# Two helices on a sulfur carrier: an edit-by-edit account

## The covered surface

The target, the molybdopterin synthase sulfur carrier subunit from Planctomycetota, offered its binder a surface of two characters. One part was acidic, with glutamate and aspartate side chains close together. The other was largely nonpolar, built from phenylalanine, isoleucine, valine and methionine, with a polar loop alongside. Proteins of this family are small carriers that deliver sulfur for making the molybdenum cofactor.

The binder was a minibinder of 74 residues that met this surface with its second and third helices. Edits were tried in small groups, each group on the best design so far, called the parent. Structures and outcomes alike were computed, not measured: every verdict on binding is a prediction that rests on how a modelled interface scored.

Target sequence: MNCNRLSYNLSSGIRFTSRYQSAELPMAITIEVPSVLQAQCDGVDEIQLNASTVGDALHQLKSQSPDLYAAVCNEHGHLLTHINLFVNSSMLPKAAVNQHPLTDGDVITLFQIIAGG

Starting binder sequence: PPFSVDPDALLKAAEAAIDSPDFETIIQPLLAQIIAAIDRNPGGDDGEDIDELYSTRSRFVDIYREYRRRRKRQ

Predicted complex (target, then binder):
Amino acid sequence: MNCNRLSYNLSSGIRFTSRYQSAELPMAITIEVPSVLQAQCDGVDEIQLNASTVGDALHQLKSQSPDLYAAVCNEHGHLLTHINLFVNSSMLPKAAVNQHPLTDGDVITLFQIIAGG
Amino acid sequence: PPFSVDPDALLKAAEAAIDSPDFETIIQPLLAQIIAAIDRNPGGDDGEDIDELYSTRSRFVDIYREYRRRRKRQ
Repeated sequence: MNCNRLSYNLSSGIRFTSRYQSAELPMAITIEVPSVLQAQCDGVDEIQLNASTVGDALHQLKSQSPDLYAAVCNEHGHLLTHINLFVNSSMLPKAAVNQHPLTDGDVITLFQIIAGG
Repeated sequence: PPFSVDPDALLKAAEAAIDSPDFETIIQPLLAQIIAAIDRNPGGDDGEDIDELYSTRSRFVDIYREYRRRRKRQ
């Protein structure tokens, strides 16, 4: 969307939907989808969302891309064991994922890592 | 368990593959080795340079994002 360029912060000409951003407010973020999971979201390689935490972002996937969500999380909203999640360049411990706050422009990257044996 | 990882060799392999259509398949086992090495000793108690392992893991994500940027420019 527009935006926002506002990064500007942010204020568009004709019509403006200004959004004050803090740790608890929705942030404009990107989820990078690895190729092995793209079939579960109509072949897209990234998803744009507005979310305040990683858990909020994953919850929105449940609604927007339920097949992708099912490939990433269990029925309790926790990451599957072979899925690893990075925010920017930092990997999150699975226990910390759902409460991790997001900042505007953050990038969530999903990797499917299957341990041997 | 496997021996310690060689971060420089793993990074070179990822960088060498960056223009490959198989890049994501190539980097998954490389990144898995770094993650497993960190998981064996997350505090670095046995004298392993854990800071290098964490830095290498971050570099893999940066390389992955460069790969994605190159694909979008095409």

On the target, Glu32, Asp45 and Glu46 formed the acidic patch. Phe86, Val107, Phe111 and Ile113 supplied much of the nonpolar surface, with Ser35 near one end and the loop residues Asn88, Ser89 and Met91 near another. The starting design was the first parent.

## The acidic patch and Ser35

Trial 1 combined E24R, L31D and R68Q. Predicted affinity was far lower, and the parent stayed. In the parent, binder Glu24 on helix 2 hydrogen-bonded to the side chain and backbone of target Ser35, and Leu31 on the same helix lay against Phe111 and Ile113. Arg68 on helix 3 formed salt bridges with Glu32, Asp45 and Glu46. The variant had no reliable placement on the target, so its new contacts could not be read. A likely factor was charge: L31D set an acid against nonpolar residues, while R68Q took a positive charge away from three acids.

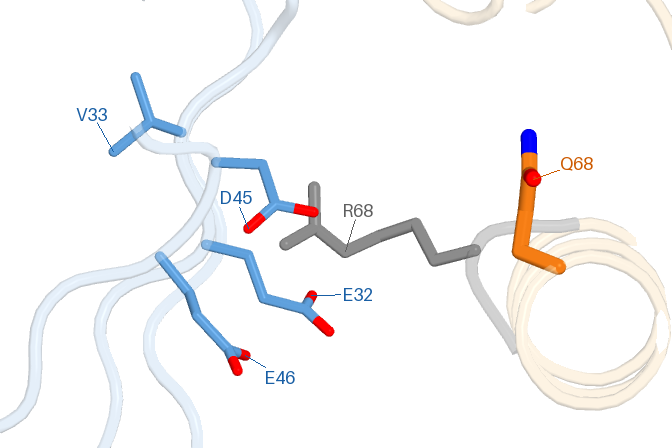
Close-up of R68Q near target Glu32, Val33, Asp45 and Glu46, with the old side chain in gray, the new one in orange and the target's residues in blue; the variant is laid onto the earlier design's pose. These views use one predicted model apiece and draw its polar contacts as dashes; the discussion ignores those that don't recur across predictions.

Trial 2 brought together I27L, A32L and R65N, and predicted affinity came out far lower, leaving the parent in place. Ile27 and Ala32, both on helix 2, had made only slight contact with Phe111 and Ile113 respectively. Arg65, on helix 3, had done much more: a salt bridge with Glu32, hydrogen bonds to Thr109 and to the backbone of Asn88, and contact with Asn88 and Val107. The model lost its steady placement of the binder. Asparagine is shorter than arginine and uncharged, so it probably could not replace the pairing with Glu32, though the two leucines may also have contributed.

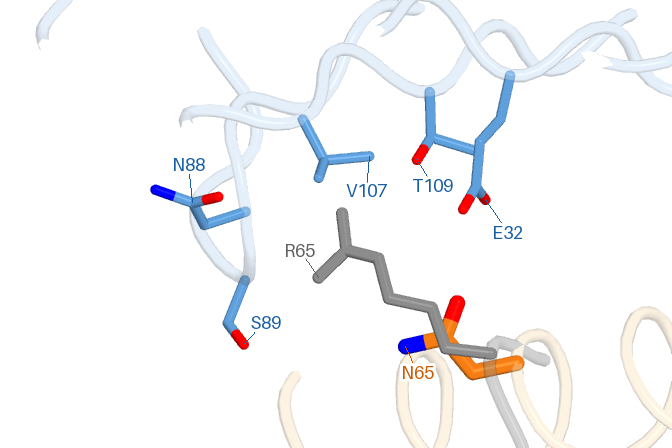
Close-up of R65N, with target Glu32, Asn88, Ser89, Val107 and Thr109 drawn.

In trial 3 the edits were E24Y, L31M and Y64R. Again predicted affinity was far lower than the parent's, and nothing was carried forward. Tyr64 on helix 3 had rested against Thr109 and Phe111, next to the area covered by Leu31. Once more the variant could not be placed with confidence. Y64R swapped an aromatic ring for a positive charge beside Phe111, a plausible source of trouble, but E24Y also removed the acid that had bonded to Ser35, and the trial did not separate them.

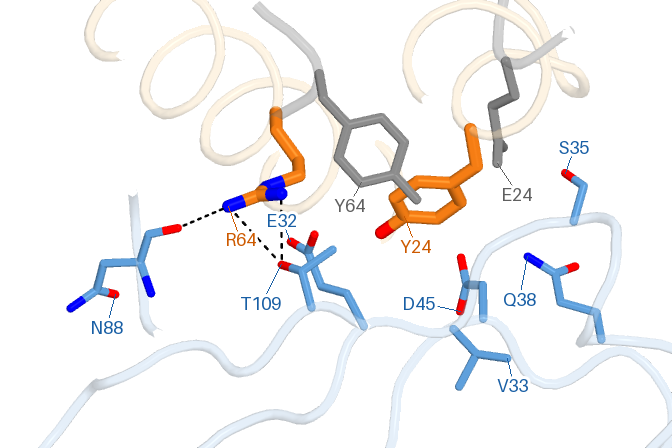
Close-up of Y64R and E24Y, with target residues including Glu32, Ser35, Asn88 and Thr109 drawn.

Trial 4 tested E24K, D62E and R65D together. The parent held, because predicted affinity was far lower. Asp62 on helix 3 had hydrogen-bonded to Ser89, while Glu24 and Arg65 had served Ser35 and Glu32 as before. No dependable bound arrangement emerged. The inference with the firmest footing is that R65D placed a negative charge where the parent had a positive one facing Glu32, so attraction would have become repulsion. What D62E or E24K did alone remained unknown.

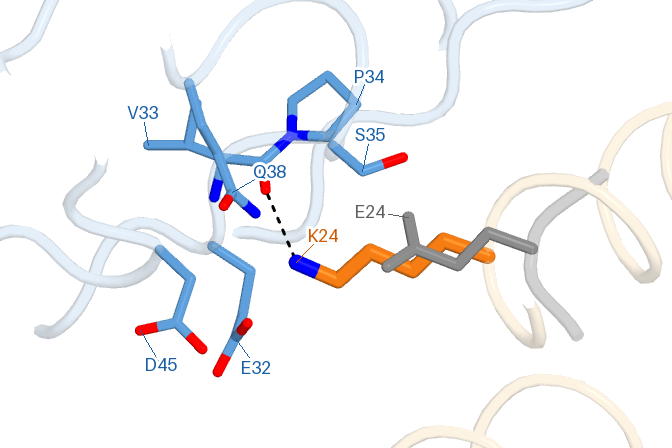
Close-up of E24K, with target residues including Glu32, Pro34, Ser35 and Asp45 drawn.

## The Phe111 and Ile113 surface

Trial 5 joined E24K to two mild changes, I27L and L31I. Predicted affinity was far lower, so the parent remained. Leu31 had been in firm contact with Phe111 and Ile113, and Ile27 had only grazed Phe111. Both replacements kept nonpolar side chains, yet the modelled complex did not hold together. E24K was the only edit to alter charge, reversing it next to Ser35, which makes it a reasonable suspect. Still, a change of shape at Leu31 could not be excluded.

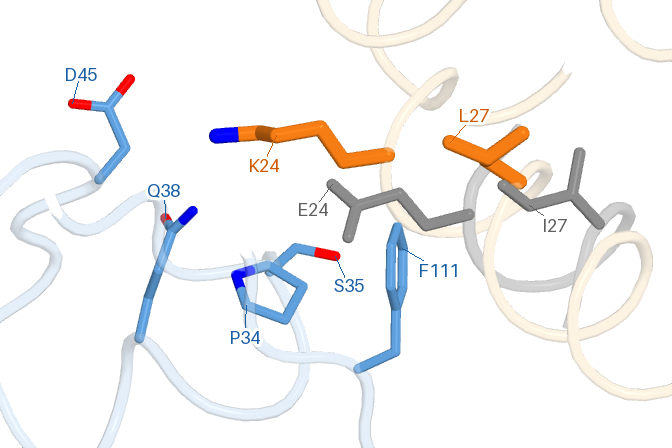
Close-up of E24K and I27L, with target residues including Pro34, Ser35, Asp45 and Phe111 drawn.

With I35V, R65A and R68A, trial 6 trimmed three side chains. The result was far lower predicted affinity, and the parent was kept. Ile35 on helix 2 had touched Met91, whereas the two arginines had between them made salt bridges to all three acids of the patch. The variant settled into no trustworthy position. Alanine carries no charge, so losing both arginines would be expected to leave those acids without their partners; the small trim at Ile35 could not be judged separately.

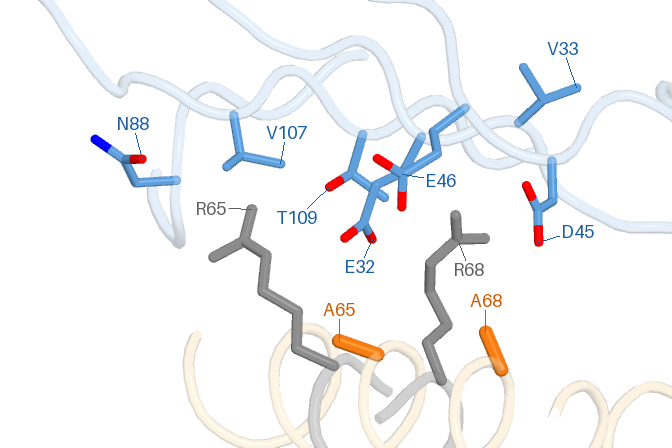
Close-up of R68A and R65A, with target residues including Glu32, Asp45, Glu46, Asn88 and Thr109 drawn.

Trial 7 consisted of L31E, A32V and S58A. Here too predicted affinity was far lower, and the parent went on unchanged. Ser58 on helix 3 had hydrogen-bonded to the backbone of Ser89, Ala32 had lightly touched Ile113, and Leu31 had covered Phe111 and Ile113. The variant's placement was too uncertain to show what replaced these contacts. L31E put a charged side chain against nonpolar ones, which probably hurt, although the other two edits were not tested apart from it.

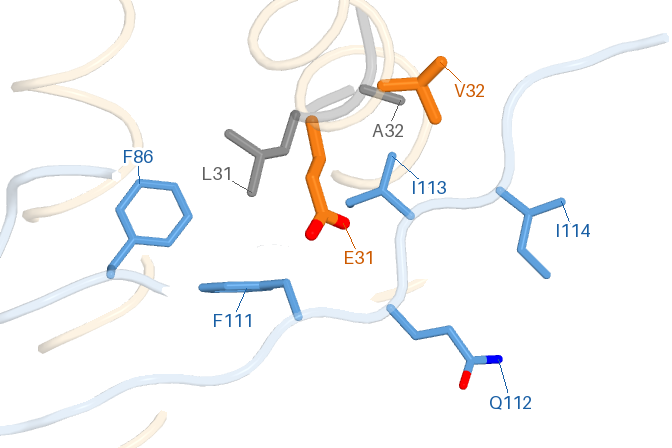
Close-up of L31E and A32V, with target Phe86, Phe111, Gln112, Ile113 and Ile114 drawn and the variant laid onto the earlier design's pose.

Trial 8 comprised Q28E, I35Q and Y64F. Predicted affinity was far lower and the parent stood, but this time the bound model was clear enough to compare. Gln28 on helix 2 had hydrogen-bonded to the backbone of Gln112; Glu28 made only faint contact with Val36 and Gln112. Gln35 still lay against Met91, and Phe64 still met Thr109 and Phe111. Elsewhere Glu24 gained contact with Pro34 and Lys72 with Glu46, while Arg68 lost its salt bridge with Glu32. The lost polar links may have mattered, but the contacts seem too well preserved to account for so large a drop.

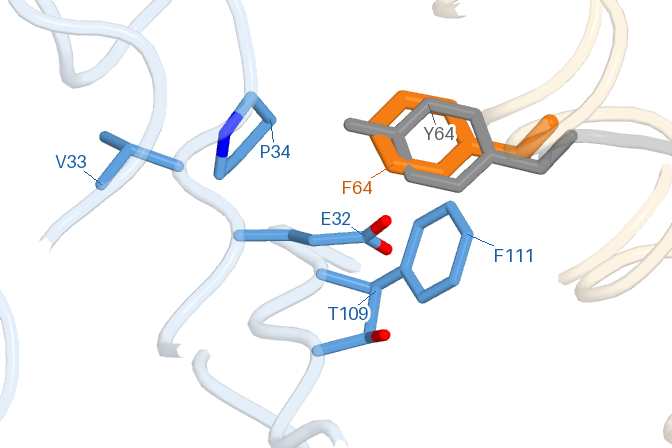
Close-up of Y64F, with target Glu32, Val33, Pro34, Thr109 and Phe111 drawn.

In trial 9, L31V, Y64F and R65Y were made at once. They too gave far lower predicted affinity, and the parent was retained. The first two edits kept nonpolar character near Phe111, and Y64F had preserved its contacts in trial 8. R65Y was the more drastic change, since tyrosine lacks the positive charge that had paired with Glu32. That loss may explain why the model found no convincing pose, but L31V also shortened a side chain that had met Phe111 and Ile113.

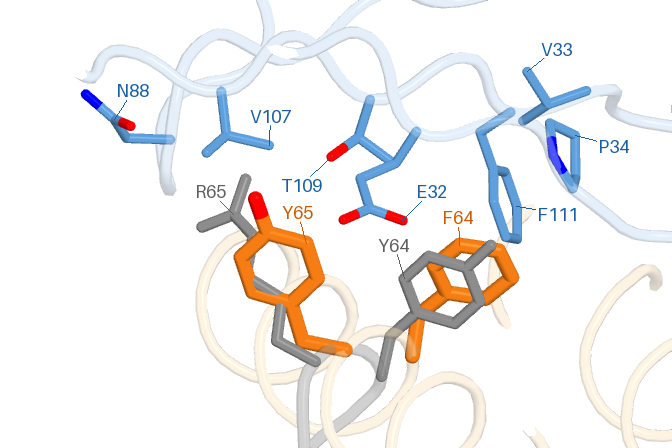
Close-up of R65Y and Y64F, with target residues including Glu32, Asn88, Val107, Thr109 and Phe111 drawn.

## The face of helix 3

Trial 10 changed three helix 3 positions through V61Y, R65H and R68L. Predicted affinity was far lower than for the parent, which was kept. Val61 had nestled against Phe86 and Ser89, a small nonpolar contact between the polar ones made by its neighbours. No reliable binding position was found for the variant. R68L replaced a positive charge with a nonpolar side chain in the midst of Glu32, Asp45 and Glu46, a poor chemical match; the larger ring at position 61 may have added to the problem.

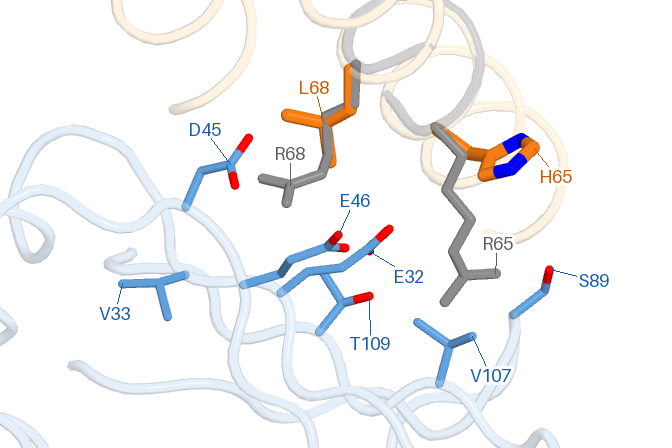
Close-up of R65H and R68L, with target residues including Glu32, Asp45, Glu46, Val107 and Thr109 drawn and the variant laid onto the earlier design's pose.

Trial 11 paired E24A with L31R and Y64D. The parent survived again, with predicted affinity far lower for the variant. E24A removed the side chain that had bonded to Ser35, and the other two edits placed opposite charges at positions that had both been in contact with Phe111. The binder could not be located confidently. Charged groups gain little from a nonpolar surface, so L31R and Y64D probably weakened this region, though their separate shares were not resolved.

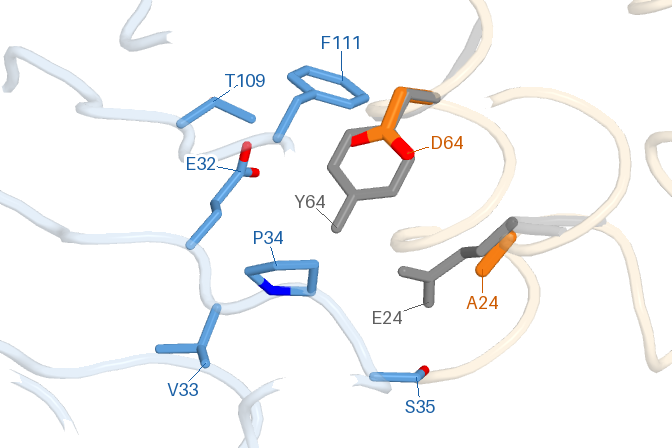
Close-up of Y64D and E24A, with target residues including Glu32, Ser35, Thr109 and Phe111 drawn and the variant laid onto the earlier design's pose.

Trial 12 introduced D51A, L53F and S58A, all on helix 3. Predicted affinity was higher, and the three edits were carried forward as the new parent. Positions 51 and 53 had no lasting contact with the target before or after. Ala58 only brushed Ser89, having given up the hydrogen bond that Ser58 made to that residue's backbone. The contacts therefore do not explain the gain. An effect within the binder itself is possible, but the model did not show which edit was responsible.

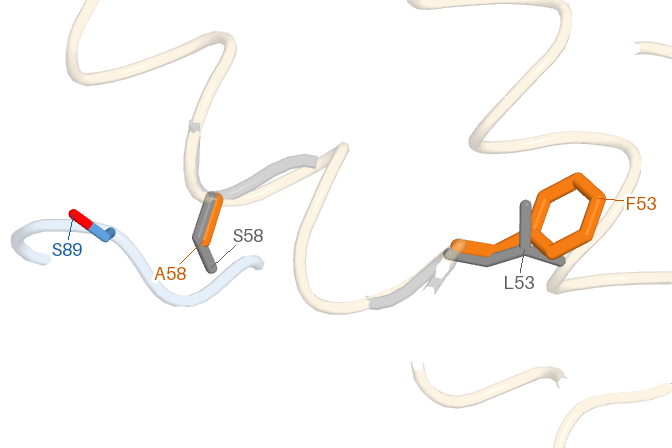
Close-up of S58A and L53F, with target Ser89 drawn.

## Helix 2 beside Ile113

Trial 13 built on that parent with A13E, Q28V and A32G. Predicted affinity was higher again, and this design became the parent. In the preceding model Gln28 had touched Gln112 and Ile113 only weakly; Val28 sat firmly against Ile113. Position 32 kept its slight contact with Ile113 as glycine, and position 13, on helix 1, stayed clear of the target. A nonpolar valine suits a nonpolar isoleucine better than a polar glutamine does, which may have helped, but the other edits came with it and could share the credit.

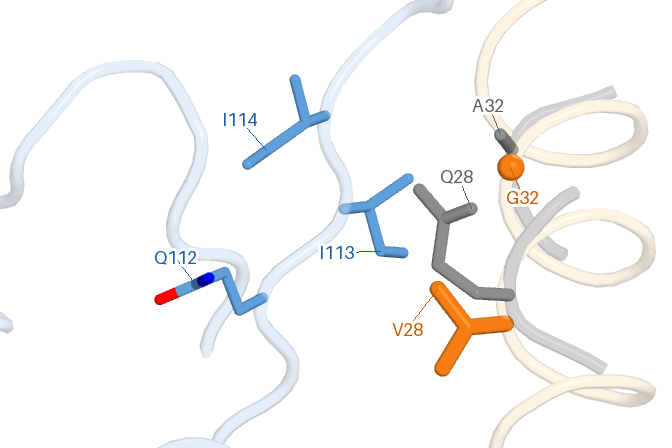
Close-up of Q28V and A32G, with target Gln112, Ile113 and Ile114 drawn.

## Phe86, Met91 and the ends of the helices

Trial 14 made A36G, D39E and R57M. Predicted affinity fell far lower, and the parent from trial 13 stayed. Positions 36 and 39, on helix 2, had no steady contact with the target in either model. Arg57 on helix 3 had covered Phe86 and Met91; Met57 kept Phe86 alone. In addition, Leu31 lost contact with Phe86 and Arg68 lost its salt bridge with Glu46. These losses fit a weaker interface, but R57M cannot take all the blame, because glycine at position 36 might have loosened the helix.

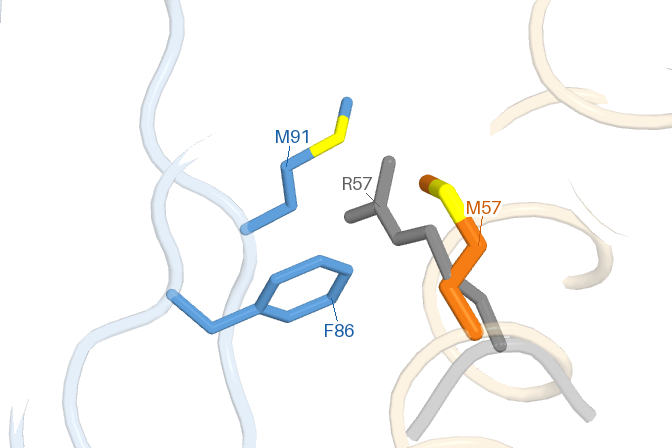
Close-up of R57M, with target Phe86 and Met91 drawn.

Trial 15 tried E24S, V28L and R65H. Predicted affinity was lower, a plain drop and not a large one, so the parent was kept. Ser24 held its hydrogen bond to Ser35's side chain but lost the one to its backbone. Leu28 moved its contact from Ile113 to Phe111. His65 hydrogen-bonded to Glu32 and Thr109 but gave up the salt bridge and the contacts with Asn88 and Val107. Leu31 also lost Phe86, and Arg68 no longer lay against Asp45. Histidine's smaller reach and weaker positive charge probably made it a partial substitute for arginine, although three edits shared the result.

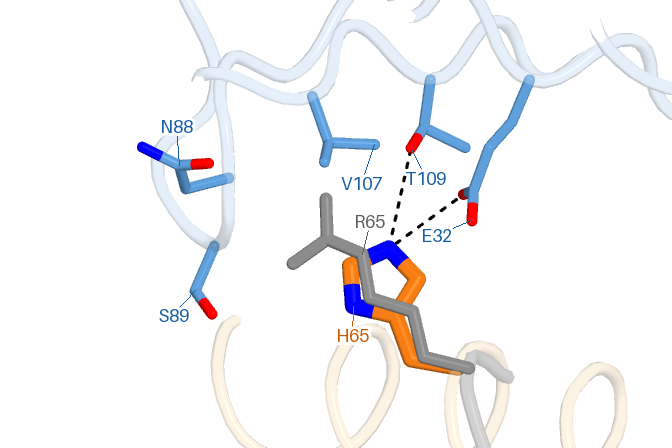
Close-up of R65H, with target Glu32, Asn88, Ser89, Val107 and Thr109 drawn.

In trial 16, E13A and G32A restored two earlier residues while D46N altered a loop. Predicted affinity was far lower, and the parent did not change. Glu13 and Asp46 had no steady target contact, and Gly32 had only a light one with Ile113. Even so, the variant lost its well-defined placement. Such thin contacts give no clear reason for so large a fall.

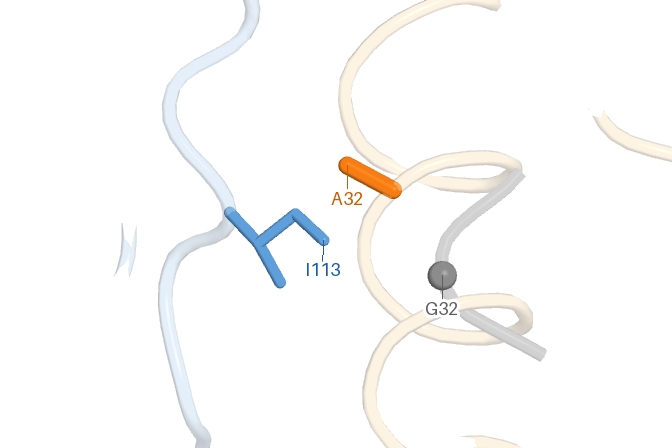
Close-up of G32A, with target Ile113 drawn.

Trial 17 assembled A58N, R71K and K72L on helix 3. Predicted affinity was far lower, and the parent was retained. Asn58 made fuller contact with Ser89 than Ala58 had, while Lys71 lost the slight touch that Arg71 had made with Ser35. Lys72 had formed a salt bridge with Glu46; Leu72 merely skimmed Asp45. Losing a positive charge beside these acids probably cost more than the added contact at Ser89 returned.

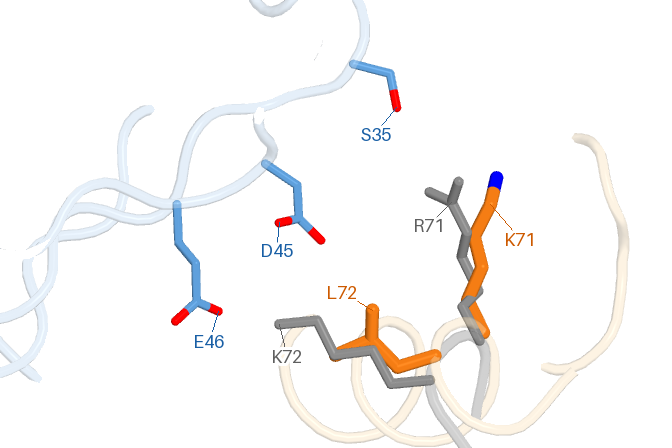
Close-up of K72L and R71K, with target Ser35, Asp45 and Glu46 drawn.

## The two helices together

The best design overall was the one made in trial 13, which carried D51A, L53F and S58A together with A13E, Q28V and A32G. Its predicted affinity was far higher than that of the starting design.

Final binder sequence: PPFSVDPDALLKEAEAAIDSPDFETIIVPLLGQIIAAIDRNPGGDDGEDIAEFYSTRARFVDIYREYRRRRKRQ

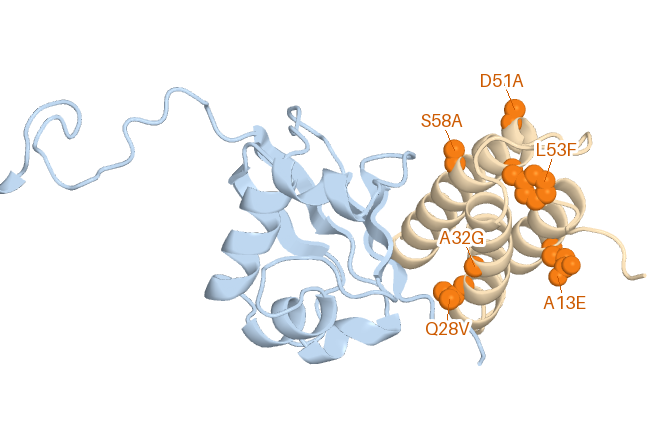
The whole final complex, with the target in pale blue, the binder in pale orange and the side chains that differ from the start shown as orange spheres.

## What this target wants from a binder

The predictions favored positive charge over the acidic patch. Arg65 and Arg68 kept salt bridges there in the final model, joined by Lys72, and every trial that replaced one of them did worse. Because other edits always came along, the cost of each remains uncertain. At position 24, glutamate suited Ser35 best among the residues tried, with the same caution.

Over Phe86, Phe111 and Ile113, nonpolar side chains were favored. Leu31 and Tyr64 were the residues to keep: charged replacements lost the bound pose, and milder ones brought no gain in the combinations tested. Valine at position 28 belonged to a better design, while glutamate and leucine there belonged to worse ones. Arg57, spanning Phe86 and Met91, and Val61, against Phe86 and Ser89, also looked worth keeping.

Near Ser89, Asp62 held a hydrogen bond in the final model, and alanine at position 58 was acceptable in the best design. The things to avoid were acids facing Glu32, charges against Phe111, and the loss of positive charge near Asp45 and Glu46. Contacts were not the whole story, however: some gains and losses came with edits that hardly met the target, so positions away from the interface deserve testing one at a time.